# Mutating a minibinder against a Streptomyces DUF5133 protein

The target was a DUF5133 domain-containing protein from Streptomyces.

Target sequence: MLLPDKSVLAALLRRYRVWEQVVLADPHDPAALRRLEDLAYTLCVLMGRRTVHEAIIEAERYLATDRTVPRTADRRNRQGRS

Starting binder: SIYNMVVRAFRKLLHLSPDEFAEKAVEAAQKITKGVRSTEELDQLFDGIEELHREHLAIVAAREANQ

Structure prediction before any mutation:
Amino acid sequence: MLLPDKSVLAALLRRYRVWEQVVLADPHDPAALRRLEDLAYTLCVLMGRRTVHEAIIEAERYLATDRTVPRTADRRNRQGRS
Amino acid sequence: SIYNMVVRAFRKLLHLSPDEFAEKAVEAAQKITKGVRSTEELDQLFDGIEELHREHLAIVAAREANQ
Repeated sequence: MLLPDKSVLAALLRRYRVWEQVVLADPHDPAALRRLEDLAYTLCVLMGRRTVHEAIIEAERYLATDRTVPRTADRRNRQGRS
Repeated sequence: SIYNMVVRAFRKLLHLSPDEFAEKAVEAAQKITKGVRSTEELDQLFDGIEELHREHLAIVAAREANQ
């Protein structure tokens, strides 16, 4: 199954987080803000969402499902909860 | 090229309603991302969508100026 739609998405999220940090560190850099806005638009387009917040949530959920956490593991009861 | 495929596919979607654009853009993006095999093609995908973003902003600005 896979071909790297998830690779594309992961790379996009990585770039978004990089530029988010750049903007937070220097909010007076208008070029960095524009890069962040372009990445947000791209995420919205790829995920079919209207806000970047929703697009990131969907992208992270999609990437996480490939890590395959067994659902039946929860049946073991949460005896070891911390 | 990936850039030209993105621009051609998405430009004709810009006239759609917001809900139709979101739905159709996702389909186009999924098809094109399946064809991306290198970091250079990934950059072309992002560059193409960046060009569309500029065109989309111009359409929104023209709507706001309709007075």

All structures and binding changes were predicted computationally, and none was confirmed by measurement.

## D to E at position 19, V to G at 26, H to Y at 53

These substitutions reduced predicted affinity relative to the starting binder, which remained the template. Binder D19 had formed a salt bridge with target R50, and binder V26 had grazed target V45 through G48. Binder H53 had rested on target E37 and Y41 and hydrogen-bonded to D38. The mutant had no reliable pose, and no single mutation could be blamed.

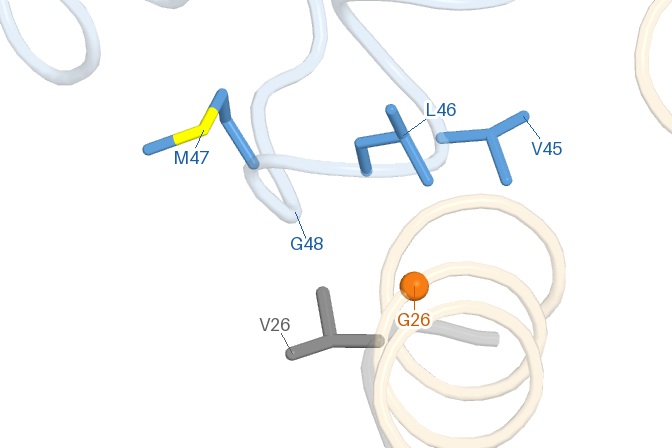
V to G at position 26, overlaid on the earlier pose near target V45 through G48 (old side chain gray, new orange, target blue). In every panel, a dashed line is a polar contact in that particular model; only those that persist from model to model count as bonds in the text.

## F to D at position 21

The model said this mutation weakened the interface. Binder F21 had packed against target V45, and a charged aspartate was probably a poor partner for that hydrophobic side chain, although its placement was uncertain.

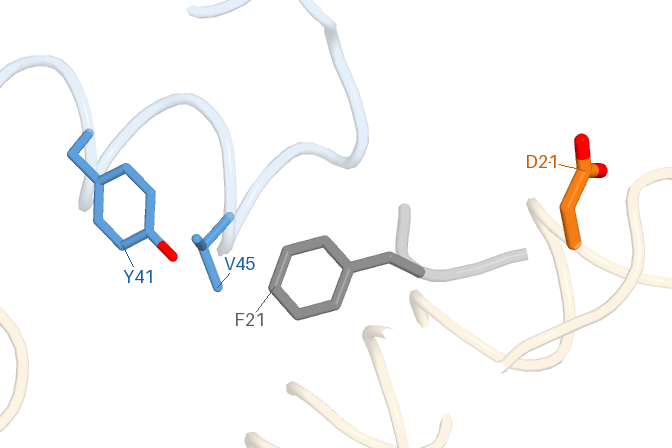
F to D at position 21, overlaid on the earlier pose near target Y41 and V45.

## R to L at position 37

Against the template, this mutant was predicted to bind more weakly. Binder R37 sat in a loop without steady target contact, and the mutant could not be placed confidently, so the contacts did not explain the loss.

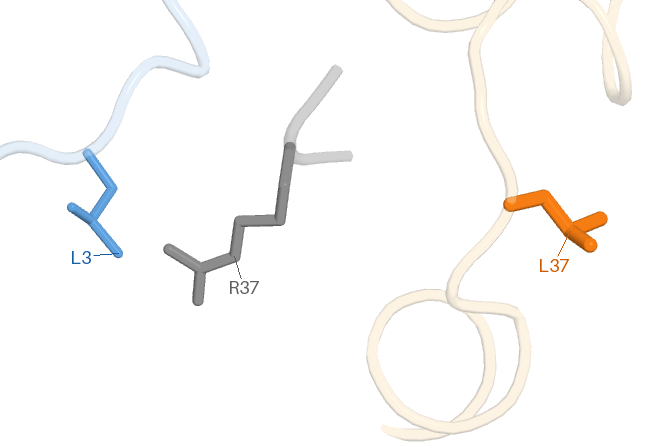
R to L at position 37, overlaid on the earlier pose near target L3.

## F to Y at position 21

The tyrosine substitution reduced predicted affinity and left the pose unresolved. It kept the ring that had touched target V45 but added a hydroxyl. Together with the aspartate result, this suggested that the position preferred a nonpolar side chain.

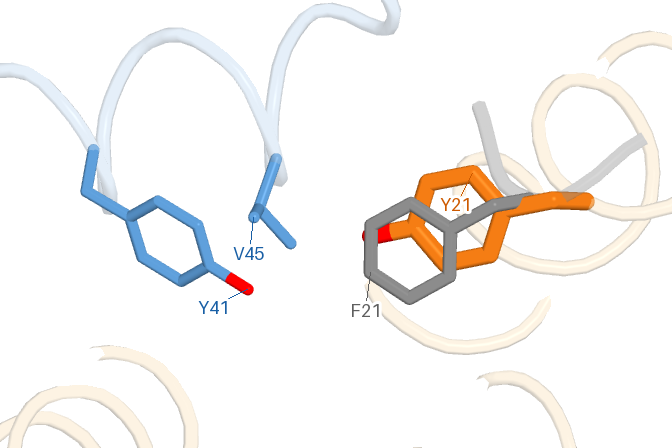
F to Y at position 21, overlaid on the earlier pose near target Y41 and V45.

## H to W at position 53

In the model, tryptophan weakened the interface, and no dependable pose emerged. The larger ring may not have fitted where histidine met target E37, D38 and Y41 in this template.

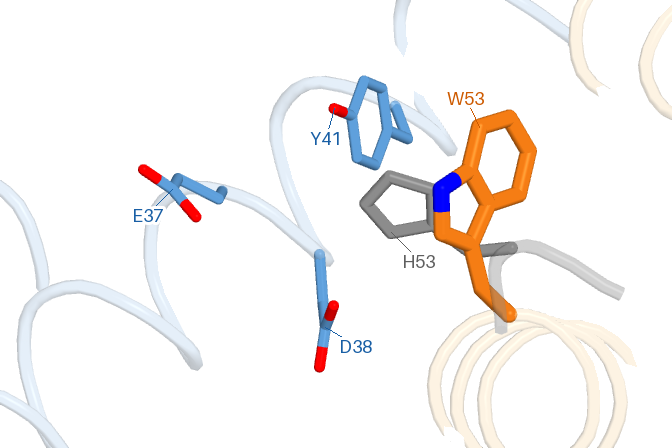
H to W at position 53, with target E37, D38 and Y41.

## F to Y at position 10, Q to I at 30, E to L at 50

Compared with the template, predicted binding was weaker. Binder F10 had touched target V45, binder Q30 had no steady partner, and binder E50 had lain against the like-charged target D38. Any benefit from removing that charge was apparently outweighed, but with no trustworthy pose the cause stayed unclear.

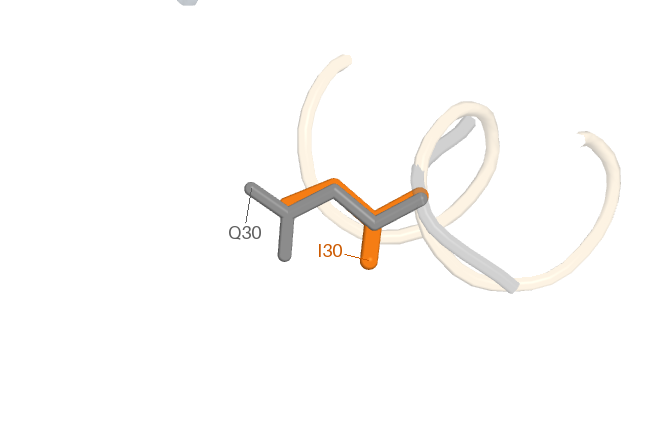
Q to I at position 30, overlaid on the earlier pose, with no target residue close enough to draw.

## L to I at position 52

The isoleucine substitution lowered predicted affinity. Binder L52 had only brushed target Y41, and the mutant's pose was uncertain, so contacts explained little. Branching closer to the backbone may have suited the binder's third helix less well.

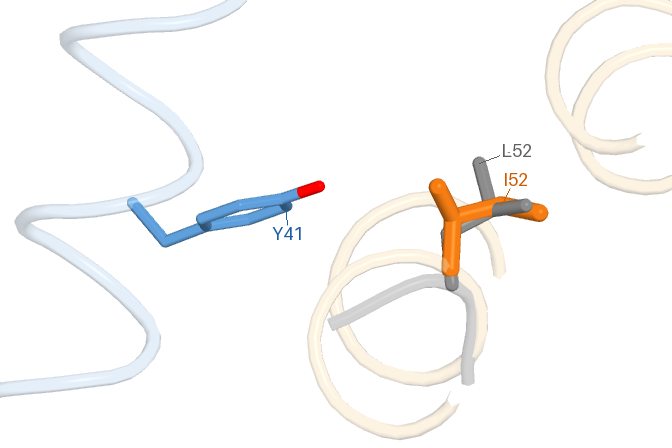
L to I at position 52, overlaid on the earlier pose near target Y41.

## A to W at position 25, K to R at 34, H to L at 56

The model said this combination weakened the interface, and it offered no convincing pose. Binder A25 had grazed target V45, binder K34 had no steady contact, and binder H56 had packed against and hydrogen-bonded to target Y41. Leucine could not keep that bond, and tryptophan may have caused crowding, but neither effect was isolated.

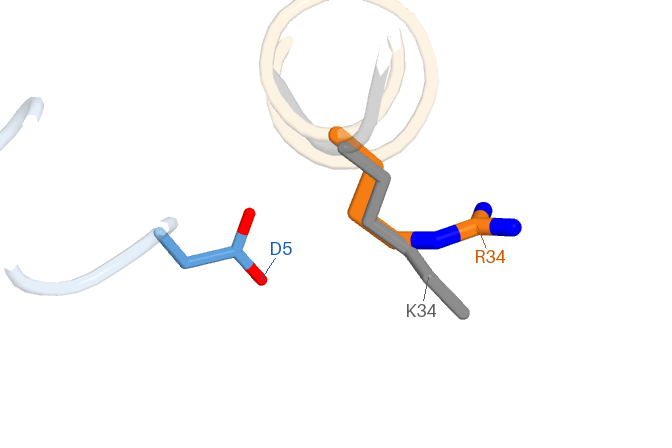
K to R at position 34, overlaid on the earlier pose near target D5.

## R to W at position 54

Relative to the template, this mutant was a weaker predicted binder. Binder R54 had leaned on target R34 despite their like charges. Removing that repulsion might have been expected to help, and the unresolved pose gave no explanation for the loss.

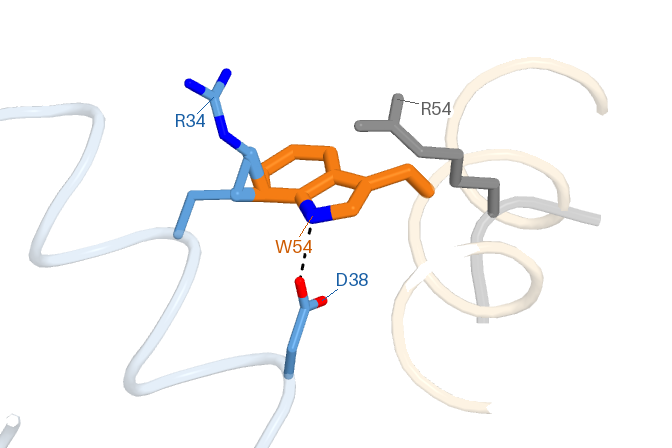
R to W at position 54, with target R34 and D38.

## H to Y at position 56

This substitution reduced computed affinity, so the starting binder was still the template. The mutant could not be placed reliably. As with the earlier leucine, losing histidine's particular hydrogen bond to target Y41 may have contributed.

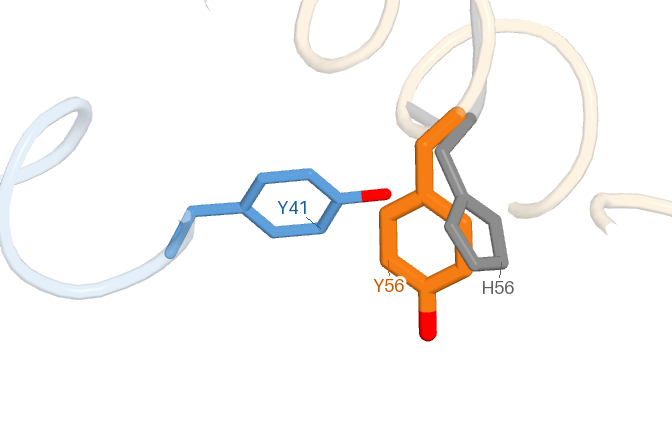
H to Y at position 56, overlaid on the earlier pose near target Y41.

## A to F at position 22

The model said phenylalanine strengthened the interface, and this mutant became the template. In the binder's second helix, A22 had touched only target G48, whereas F22 reached target Y41, C44, V45, R49 and R50. The ring probably covered surface that a methyl group had left exposed.

The pose also shifted. Binder E23 gained a salt bridge to target R50, and binder T39 and L42 met target V8 and P4, respectively. Binder F10, A29 and V36 lost their respective contacts with target V45, L46 and V8.

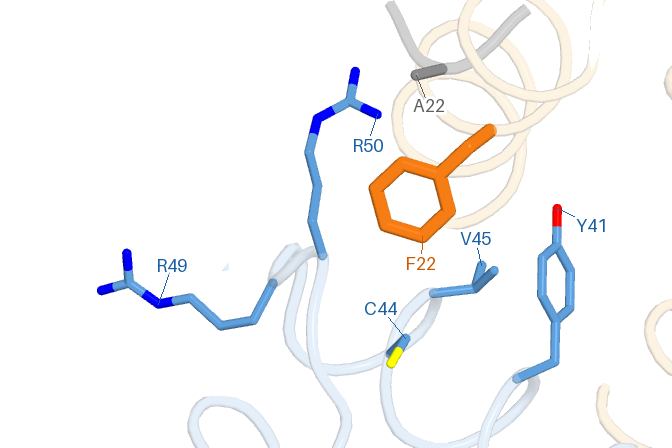
A to F at position 22, with the old binder overlaid on the new pose near target Y41, C44, V45, R49 and R50.

## H to W at position 53, with F22 present

Against the new template, predicted binding was about equivalent, and the mutation was not kept. Binder H53 now packed only against target Y41, while tryptophan also reached target E37 and D38. Gains elsewhere, including a salt bridge from binder R54 to target E37, came with lost packing against target P4, V8 and L46. Since the same mutation had hurt earlier, its effect seemed to depend on the pose.

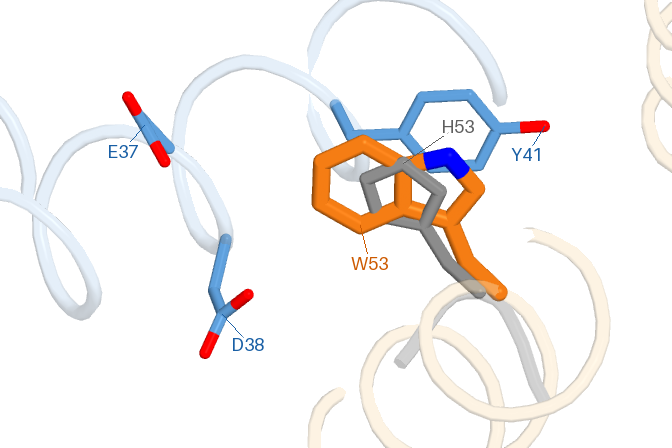
H to W at position 53, with target E37, D38 and Y41.

## K to Q at position 34

The glutamine substitution enhanced predicted affinity and was carried forward. Both side chains touched target L2, but the pose moved. Binder F46 gained contact with target D38 and L39, while binder F21, T39 and L42 lost contacts. A neutral amide may have suited the target's hydrophobic N-terminal segment better than a charge, though the gain could also have come from the repositioning.

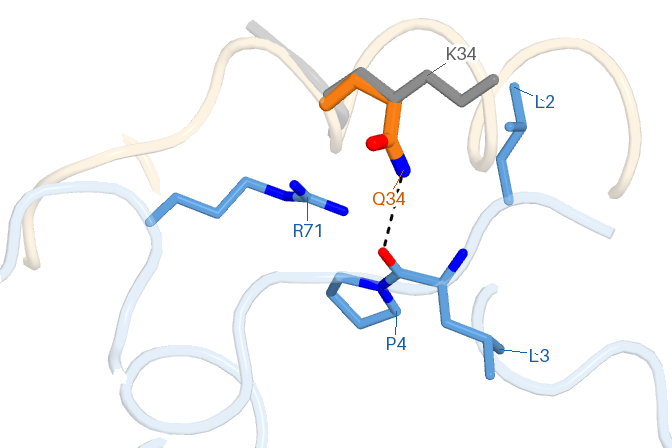
K to Q at position 34, with the old binder overlaid on the new pose near target L2, L3, P4 and R71.

## T to A at position 33, T to E at 39, E to G at 50

In the model, these mutations greatly strengthened the interface, and all three entered the template. Binder T39 had lacked a steady partner, whereas E39 formed a salt bridge with target R15. Glycine at position 50 removed a negative charge beside target D38 and hardly touched it. Alanine at position 33 traded threonine's packing against target P4 for glancing contact with P4 and L46.

Binder F21, F22 and A29 also gained packing, while binder L45 and F46 lost some. Better charge matching was a plausible explanation, but no mutation was tested alone.

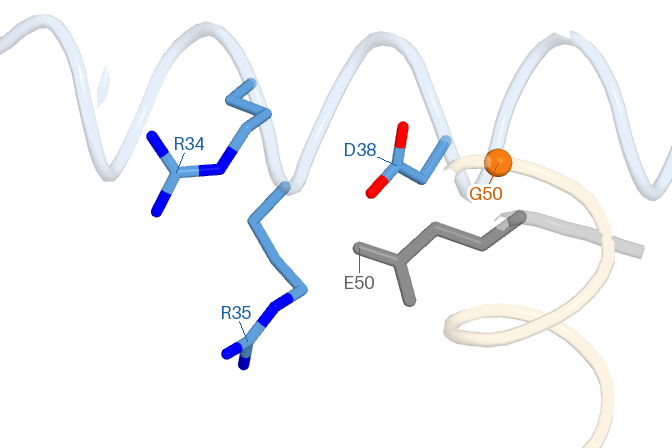
E to G at position 50, with target R34, R35 and D38.

## K to E at position 31

Compared with the template, predicted binding was essentially equivalent, so lysine stayed. Both side chains only skimmed target L2, which probably explained why reversing the charge mattered little.

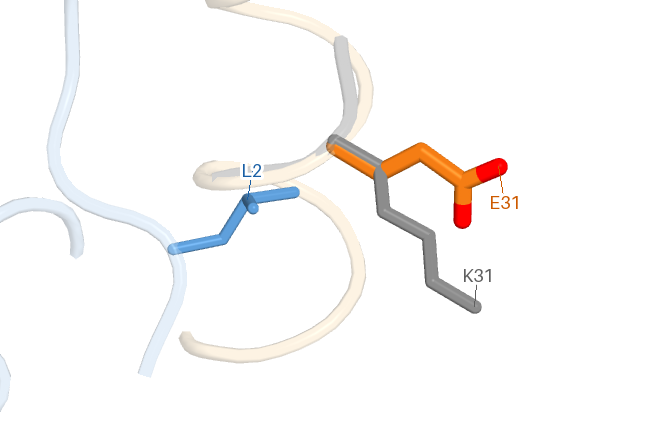
K to E at position 31, with target L2.

## F to T at position 22, E to Q at 23, I to K at 49

These substitutions sharply reduced predicted affinity, left no credible pose and were dropped. They removed the broadly packed ring of binder F22 and the charge that paired binder E23 with target R50. They also put a charge where binder I49 had nestled against target Y41, T42 and V45. Any of the three could have contributed.

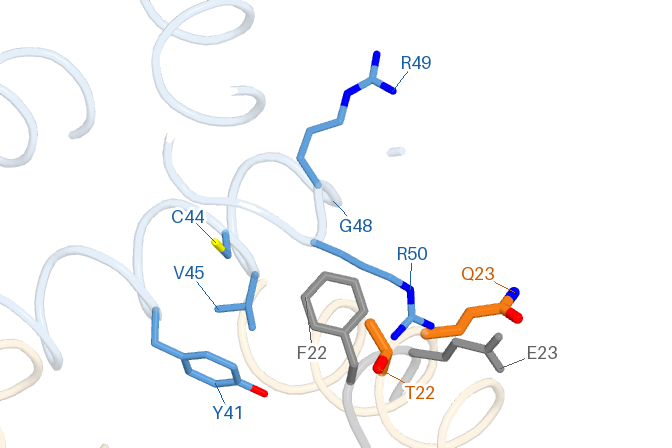
F to T at position 22 and E to Q at 23, overlaid on the earlier pose near target Y41, C44, V45 and G48 through R50.

## A to Y at position 25, L to V at 42, D to E at 43

The model said this set weakened the interface, so the template stood. Binder Y25 packed against target Y41, which alanine had only grazed. Binder V42 kept target A11 and L12 but exchanged R15 for V8, and binder E43 preserved the salt bridge to target R15. However, binder F21 lost target Y41 and binder E23 lost its bridge to target R50, perhaps because the tyrosine displaced its neighbors.

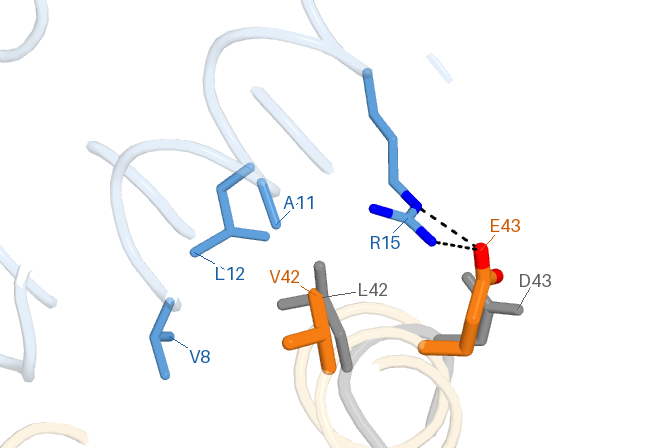
L to V at position 42 and D to E at 43, with target V8, A11, L12 and R15.

## What the predictions favored

The best design carried F22, A33, Q34, E39 and G50, and was predicted to bind far better than the starting binder.

Final binder: SIYNMVVRAFRKLLHLSPDEFFEKAVEAAQKIAQGVRSEEELDQLFDGIGELHREHLAIVAAREANQ

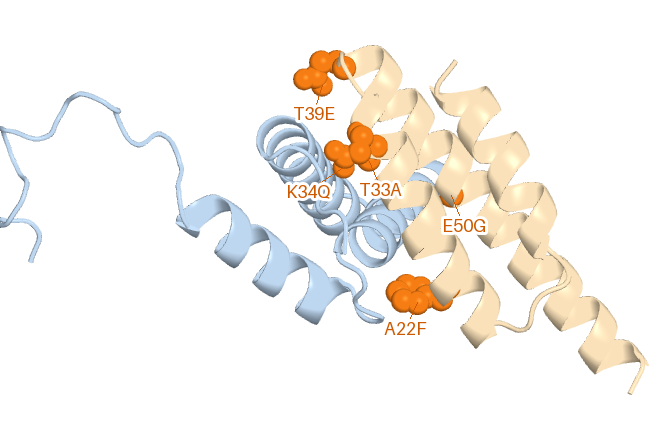
The final complex, with the target pale blue, the binder pale orange and side chains that differ from the start as orange spheres.

The predictions favored a hydrophobic center, with an aromatic ring at binder position 22 and nonpolar F21, V26, A29 and I49 around target Y41 and V45. Binder L42 and F46 covered the area around target L12. Neutral amides suited the target's N-terminal segment, where binder Q30 and Q34 hydrogen-bonded to the backbone of target L2 and L3, respectively.

Around that center, the favored design paired acids with arginines: binder D19 and E23 with target R50, and binder E39 and D43 with target R15. It also had a small, uncharged residue at position 50 facing target D38, although that change and E39 were only assessed as part of a group.

The predictions disfavored added polarity at binder position 21, replacing H56 in the starting pose, and a combination that made positions 22 and 49 polar. Extra bulk at positions 25, 53 and 54 brought no predicted gain in the mutants tried.